The target is a bacterial peptidyl-prolyl cis-trans isomerase C.

Target sequence: MKAQARHILVKTAAEAEQLKQRIAKGEAFDVLAKKFSTCPSAKRGGDLGEVRPGQLVGSIDQVIFKKALREIHGPIKSKFGYHLVQVFYRD

Starting nanobody, numbered sequentially along its chain: EVQLLESGGGEVQPGGSLRLSCAASGFTFSDYQMSWYRQAPGKQREWVSTIYDNGDTLYAESVKGRFTISRDNAKNTLYLQMSSLRAEDTAVYYCARHNEDESSDSLIPSHVWGQGTLVTVKP

Predicted complex (target, then binder):
Amino acid sequence: MKAQARHILVKTAAEAEQLKQRIAKGEAFDVLAKKFSTCPSAKRGGDLGEVRPGQLVGSIDQVIFKKALREIHGPIKSKFGYHLVQVFYRD
Amino acid sequence: EVQLLESGGGEVQPGGSLRLSCAASGFTFSDYQMSWYRQAPGKQREWVSTIYDNGDTLYAESVKGRFTISRDNAKNTLYLQMSSLRAEDTAVYYCARHNEDESSDSLIPSHVWGQGTLVTVKP
């Protein structure tokens, strides 16, 4: 089982919610990830590549493998901050 | 201290069944995603199944329909009901707690692992 997803990590729920609304209004997810995400994936527009179960922190893992495709999920809290996650593909 | 202790492994004929248990202590069991992994001789450890803290489950394709993961939060215990066992299911099975507390990368978890329990499926 594997999935393809992308991701934005920010420090506060308010920041994550603001970015989610900006994406909903048409701003590009990958551009916002490059500007604001604190995760190393920011350099690739938030691209996580191919992900398998258990490879990522649990709150992200559950979204990637259980939640609806293409929808922006979040804010999701972890010890690292707040995440927005979008899943493109899951087999 | 956090401890995971697997039990219930043993020798079984093809088509047989086993129930694995994992007794957890030292943490709030109900707050954590829990998984089973397995490692056959000479192979890398592979993911088998996950149960999330909300009760949702996920299975590797190789075990779907044959294995059932469950948890009893009142007993701090994770289970794996294994049926229709095959030779390729022979492995050491590990209980794992999905841990989010340590990573140099913000997304990579560190798991807490049990000692493992051996399942042998014989011809």

All structures and binding outcomes here are computed predictions, not measurements.

## Leu58Arg

Leu58, in the nanobody's CDR2 loop, rests against the target's Met1, Pro53 and Phe65. With arginine there, the variant is expected to be a weaker binder, and its placement on the target is uncertain. A charged group probably suits this greasy patch poorly. The starting design remains the running best.

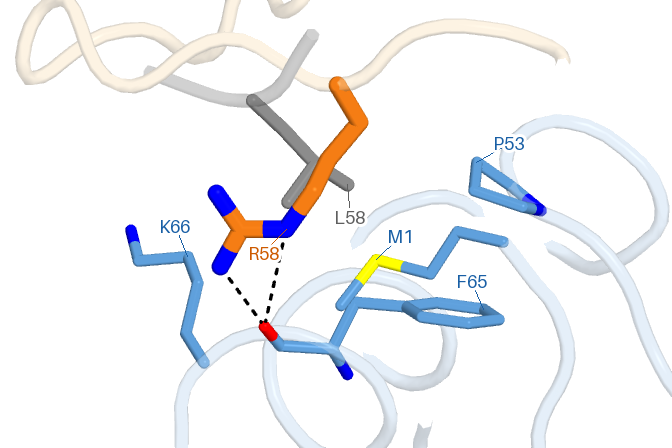
Leu58Arg, with the old side chain in gray, the new one in orange and the target's Met1, Pro53, Phe65 and Lys66 in blue. Each close-up shows one of several predicted models, with close polar atoms joined by dashes; a bond that most other predictions lack is treated as absent in the text.

## Ser106Met

In CDR3, Ser106 touches the target's Phe80. Methionine ranks about the same and is not kept. Although longer and more hydrophobic, it still contacts only Phe80, which may be why it adds nothing.

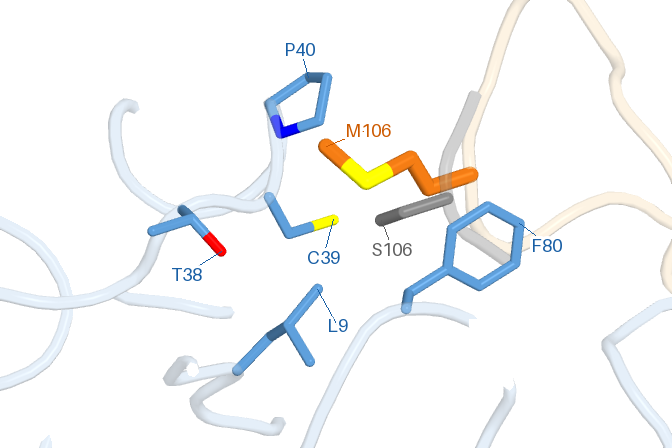
Ser106Met near the target's Leu9, Cys39, Pro40 and Phe80.

## Ser106Pro

The same serine beside the target's Phe80 now becomes proline. This is a predicted gain, and the variant becomes the running best. Pro106 reaches the target's Leu9 as well as Phe80, while the binder's Pro109 picks up target Val57. Proline's compact ring may both fit this hydrophobic surface and steady the loop.

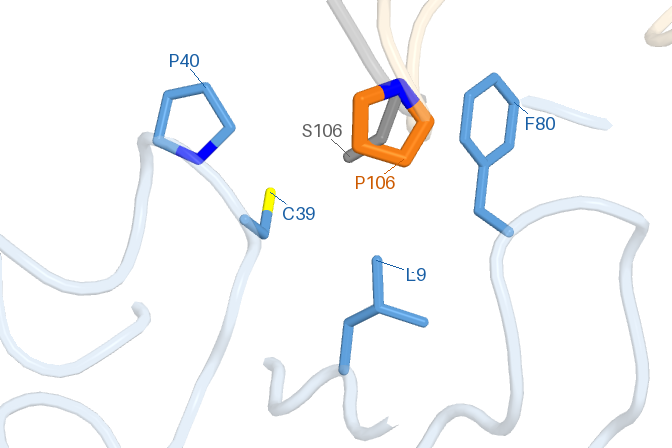
Ser106Pro with the target's Leu9, Cys39, Pro40 and Phe80.

## Gln33Asp

Gln33, in CDR1, forms a hydrogen bond with the target's Asp61. Aspartate ranks far worse, leaving no reliable model of the complex. The likely problem is that a neutral partner for Asp61 has become a shorter group of like charge.

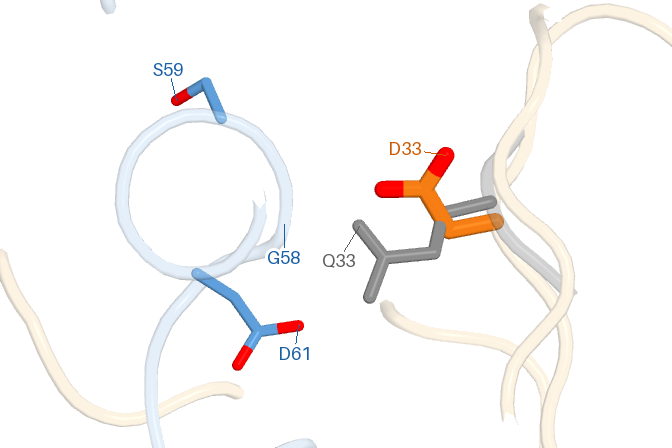
Gln33Asp beside the target's Gly58, Ser59 and Asp61.

## Gln33Lys

Lysine puts a positive charge in place of the glutamine that bonds to the target's Asp61. The predicted loss is large, and no convincing binding arrangement emerges. An opposite charge is apparently not enough, perhaps because lysine's length and shape fit the site poorly.

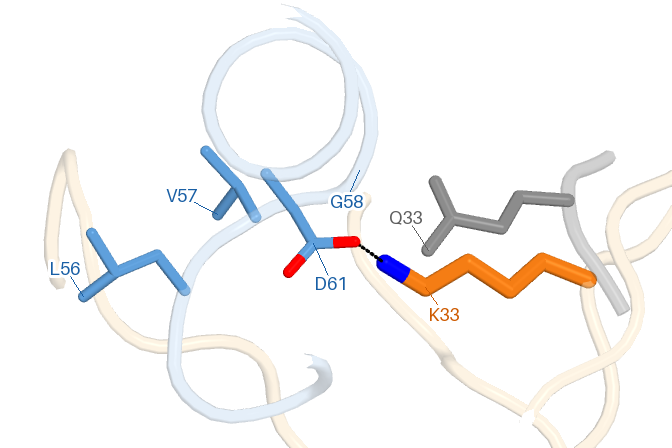
Gln33Lys with the target's Leu56, Val57, Gly58 and Asp61.

## His98Trp + Glu102Trp

Two CDR3 residues change together. His98 lies against the target's Gly54, Val57 and Gly58 and hydrogen-bonds to the backbone of Leu56 and Gly58, while Glu102 only grazes target Lys79. The pair ranks worse and is dropped.

Trp98 keeps the packing and adds target Asp61 but loses the backbone bonds, and Trp102 stays at the margin. Those lost bonds could explain the result, though neither substitution is tested alone.

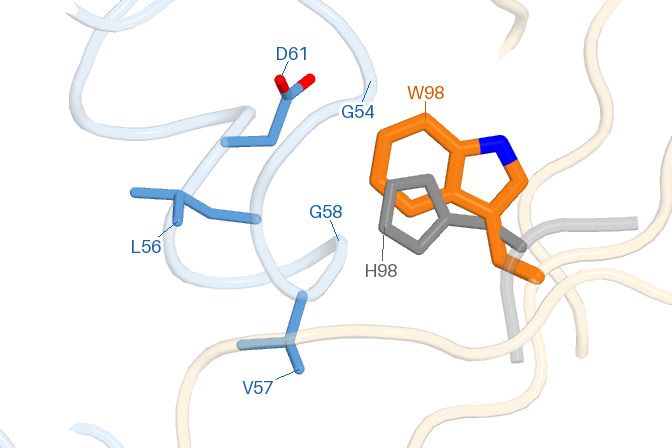
His98Trp among the target's Gly54, Leu56, Val57, Gly58 and Asp61.

## Gln33His

Histidine replaces Gln33, the partner of the target's Asp61. The variant is expected to be a stronger binder and takes over as the running best, carrying Ser106Pro with it. His33 sits against target Gly58 and hydrogen-bonds to Ser59. A flat, polar ring plausibly suits the backbone that glycine leaves exposed. Meanwhile, the binder's His98 gives up its contacts with target Gly54, Leu56 and Val57.

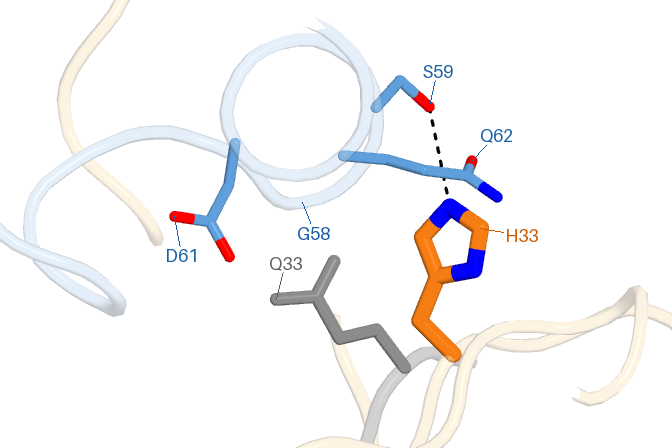
Gln33His beside the target's Gly58, Ser59, Asp61 and Gln62.

## Glu102Ile

Glu102 in CDR3 makes only glancing contact with the target's Lys79. Isoleucine here ranks far worse. It hardly reaches Lys79 either, and the binder's His98 gains packing against target Gly58, so the contacts do not explain the loss.

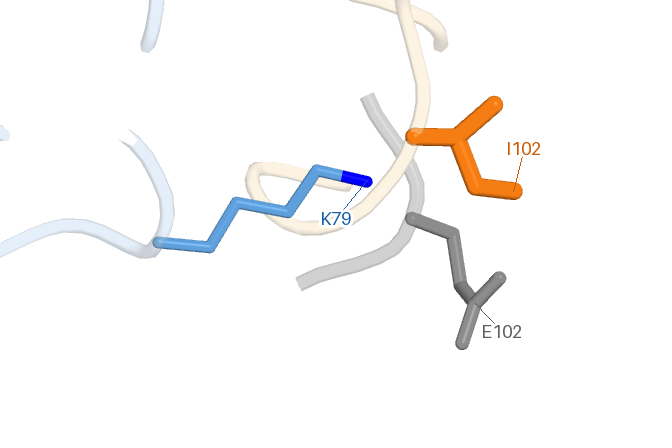
Glu102Ile near the target's Lys79.

## Leu58Phe

In the running best, the binder's Leu58 touches the target's Pro53 and Phe65. Phenylalanine is expected to hurt badly, and the complex cannot be modelled with confidence. The side chain is still hydrophobic, so its bulk or rigid shape is the likelier cause.

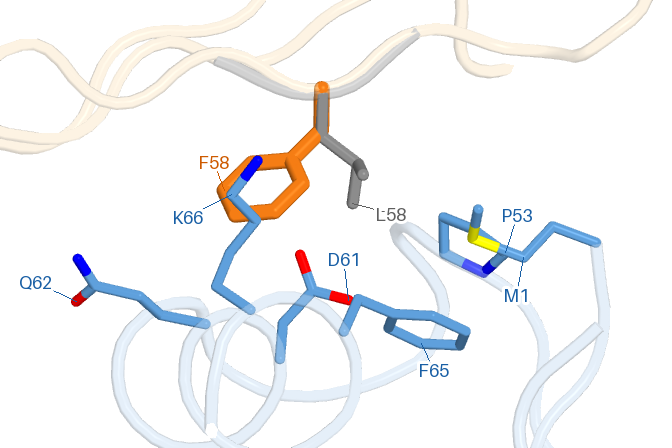
Leu58Phe laid onto the earlier design's pose, near the target's Met1, Pro53, Phe65 and Lys66.

## Tyr52Phe

Tyr52 in CDR2 lies against the target's Asp61 and Gln62 and hydrogen-bonds to Asp61. Removing its hydroxyl gives a predicted gain, so Phe52 joins the running best. The ring now meets target Gly58 and Gln62, and the binder's Leu58 trades target Pro53 for Lys66. With no hydroxyl to accommodate, the ring may settle more comfortably on this helix.

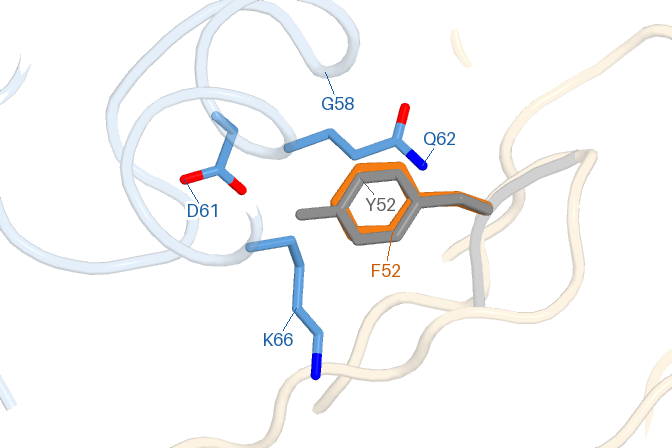
Tyr52Phe with the target's Gly58, Asp61, Gln62 and Lys66.

## His33Leu

The binder's His33 covers the target's Gly58 and bonds to Ser59. Switching to leucine brings a large predicted loss, with no dependable pose. Leucine offers neither a flat face nor a side-chain hydrogen bond, and either could matter.

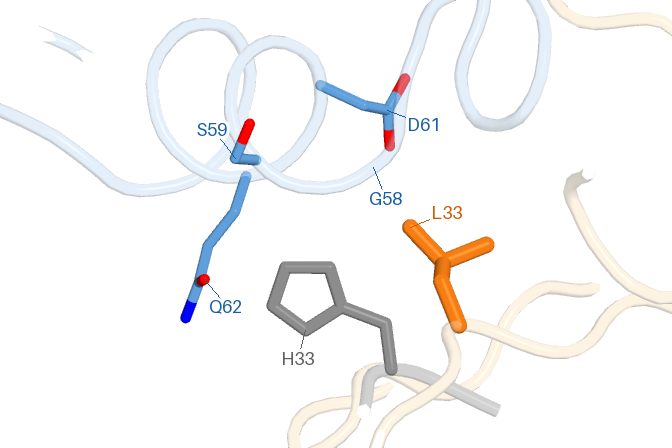
His33Leu beside the target's Gly58, Ser59, Asp61 and Gln62.

## Asp56Glu + His98Glu

Asp56 in CDR2 hydrogen-bonds to the target's Gln62 and leans on Lys66, while His98 in CDR3 by now only brushes target Gly58. Making both glutamate is expected to help, and both enter the running best.

Glu56 keeps the old contacts and adds a salt bridge to target Lys67, probably thanks to its longer reach. Glu98 rests on target Val57 and bonds to the backbone of Gly58. The binder's Glu100 gives up those same contacts and a bond to target Ser59, and its backbone instead bonds to target Lys79. The binder's Pro109 also regains Val57. Either substitution, or both, could be responsible for the gain.

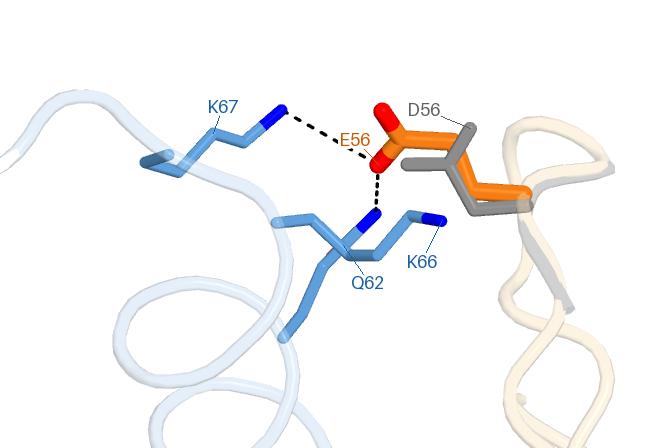
Asp56Glu with the target's Gln62, Lys66 and Lys67.

## Pro109Gly

Pro109 in CDR3 nestles against the target's Leu56 and Val57. The glycine variant is expected to be a much weaker binder, and its position on the target is unresolved. Glycine removes the ring and frees the backbone, probably costing both packing and loop shape.

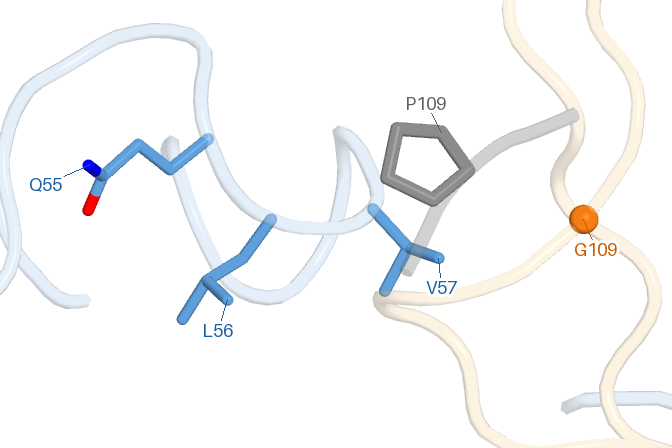
Pro109Gly laid onto the earlier design's pose, beside the target's Gln55, Leu56 and Val57.

## His33Arg

Arginine takes the place of the histidine contacting the target's Gly58 and Ser59. It ranks far worse and yields no trustworthy complex. Together with lysine, it suggests that a long, positive side chain does not fit here.

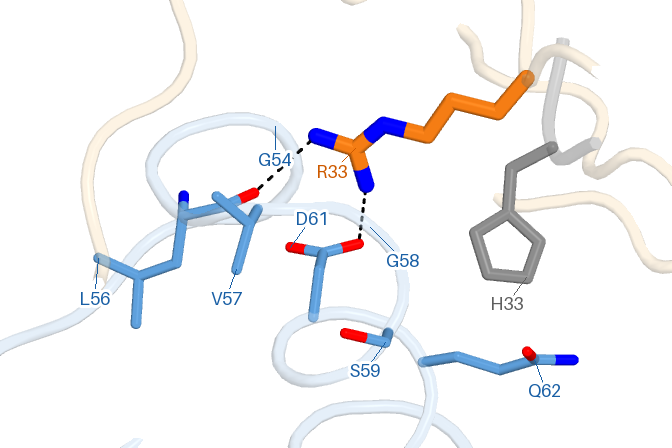
His33Arg among the target's Val57, Gly58, Ser59, Asp61 and Gln62.

## Asp105Val

Asp105 in CDR3 just skims the target's Phe80. Valine produces a large predicted loss, with no clear binding pose. So faint a contact cannot account for this, though aspartate might support the loop's conformation in a way that branched valine cannot.

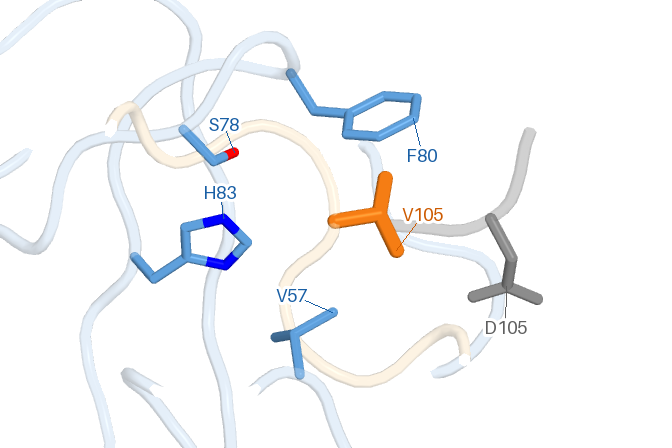
Asp105Val laid onto the earlier design's pose, near the target's Val57, Ser78, Phe80 and His83.

## Leu58Asp

The binder's Leu58 now lies against the target's Phe65 and Lys66. With aspartate, the variant ranks far worse. Asp58 forms a salt bridge with Lys66, but loses Phe65 and sits close to the target's negative Asp61. Repulsion and lost hydrophobic packing seem to outweigh both the bridge and new contacts from the binder's Pro106 and Pro109 to target Pro40 and Gln55, respectively.

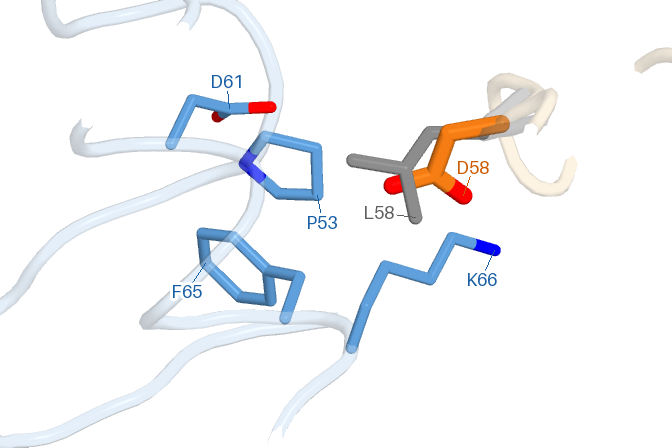
Leu58Asp with the target's Pro53, Asp61, Phe65 and Lys66.

## Leu107Met

Leu107 in CDR3 tucks against the target's His7 and Cys39, and its backbone hydrogen-bonds to that of target Val57. Methionine is expected to hurt greatly, and no reliable pose results. The site may need leucine's branched shape, which a flexible, unbranched chain cannot reproduce.

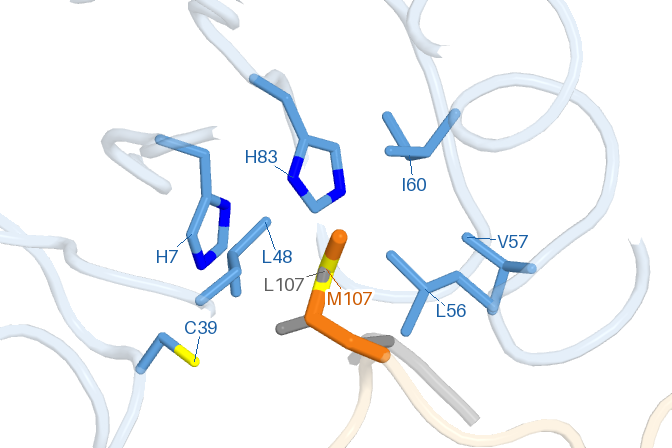
Leu107Met among the target's His7, Cys39, Leu48 and Val57.

## Ser103Asp

Ser103 in CDR3 touches the target's Phe80 and bonds through its backbone to target Lys79. Aspartate ranks worse. The hydrogen bond disappears and little contact with Phe80 remains, suggesting that a larger, charged residue cannot sit as close as serine.

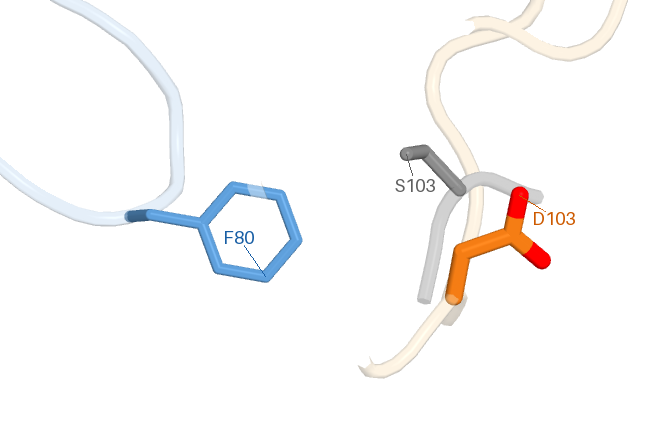
Ser103Asp beside the target's Phe80.

## Ser103Tyr

Tyrosine replaces the same serine next to the target's Lys79 and Phe80. The predicted loss is large, and the binding geometry is uncertain. An aromatic ring could in principle stack on Phe80, but both substitutions here hint that the loop needs a small residue.

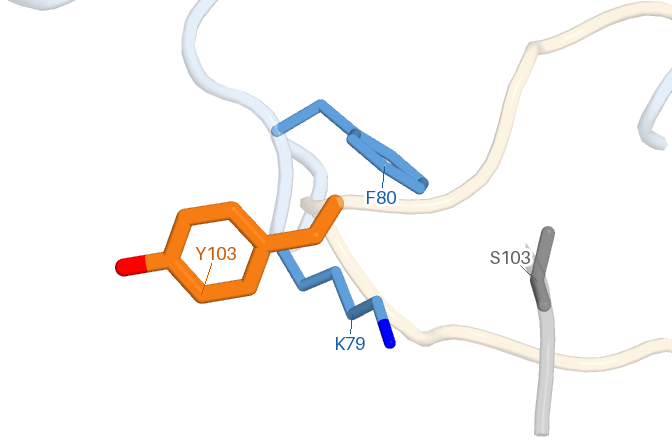
Ser103Tyr laid onto the earlier design's pose, with the target's Lys79 and Phe80.

## The overall best design

The best design carries Gln33His + Tyr52Phe + Asp56Glu + His98Glu + Ser106Pro. It ranks far better than the start, and its interface is modelled with confidence.

Final sequence: EVQLLESGGGEVQPGGSLRLSCAASGFTFSDYHMSWYRQAPGKQREWVSTIFDNGETLYAESVKGRFTISRDNAKNTLYLQMSSLRAEDTAVYYCARENEDESSDPLIPSHVWGQGTLVTVKP

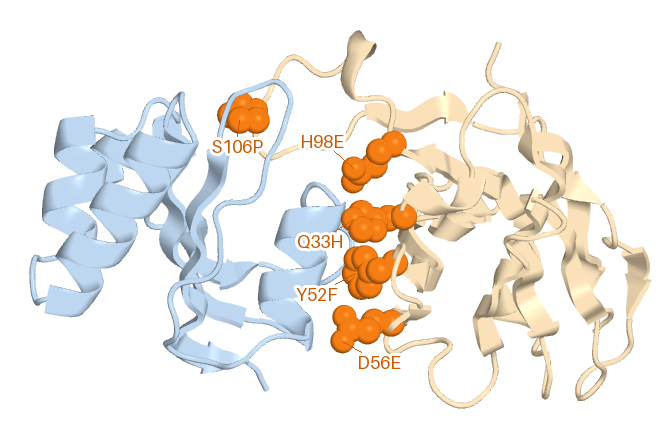
The whole final complex, with the target in pale blue, the binder in pale orange and side chains that differ from the start as orange spheres.

## What this target wants from a binder

Along the target's mostly helical stretch from Gly58 to Lys66, the predictions favor close shape matching. At binder position 33, histidine beats glutamine, while aspartate, lysine, arginine and leucine all fare far worse. Phenylalanine is preferred to tyrosine at 52. At 58, leucine against target Phe65 outranks both charged replacements and a larger aromatic ring.

The predictions also favor glutamates at binder positions 56 and 98, tested only as a pair, which reach the target's Lys67 and Gly58 backbone. The binder's Trp47, Asn54, Thr57 and Glu100 contribute contacts too, but no variant tests them.

In CDR3, the favored pattern is a small serine at 103 beside target Lys79 and Phe80, proline at 106 against target Leu9 and Phe80, leucine at 107 against target His7 and Cys39, and proline at 109 over target Leu56 and Val57. The predictions argue against enlarging 103, putting glycine at 109 or making even the mild change to methionine at 107. They also disfavor branched hydrophobic replacements for the binder's Glu102 and Asp105, although both residues scarcely touch the target.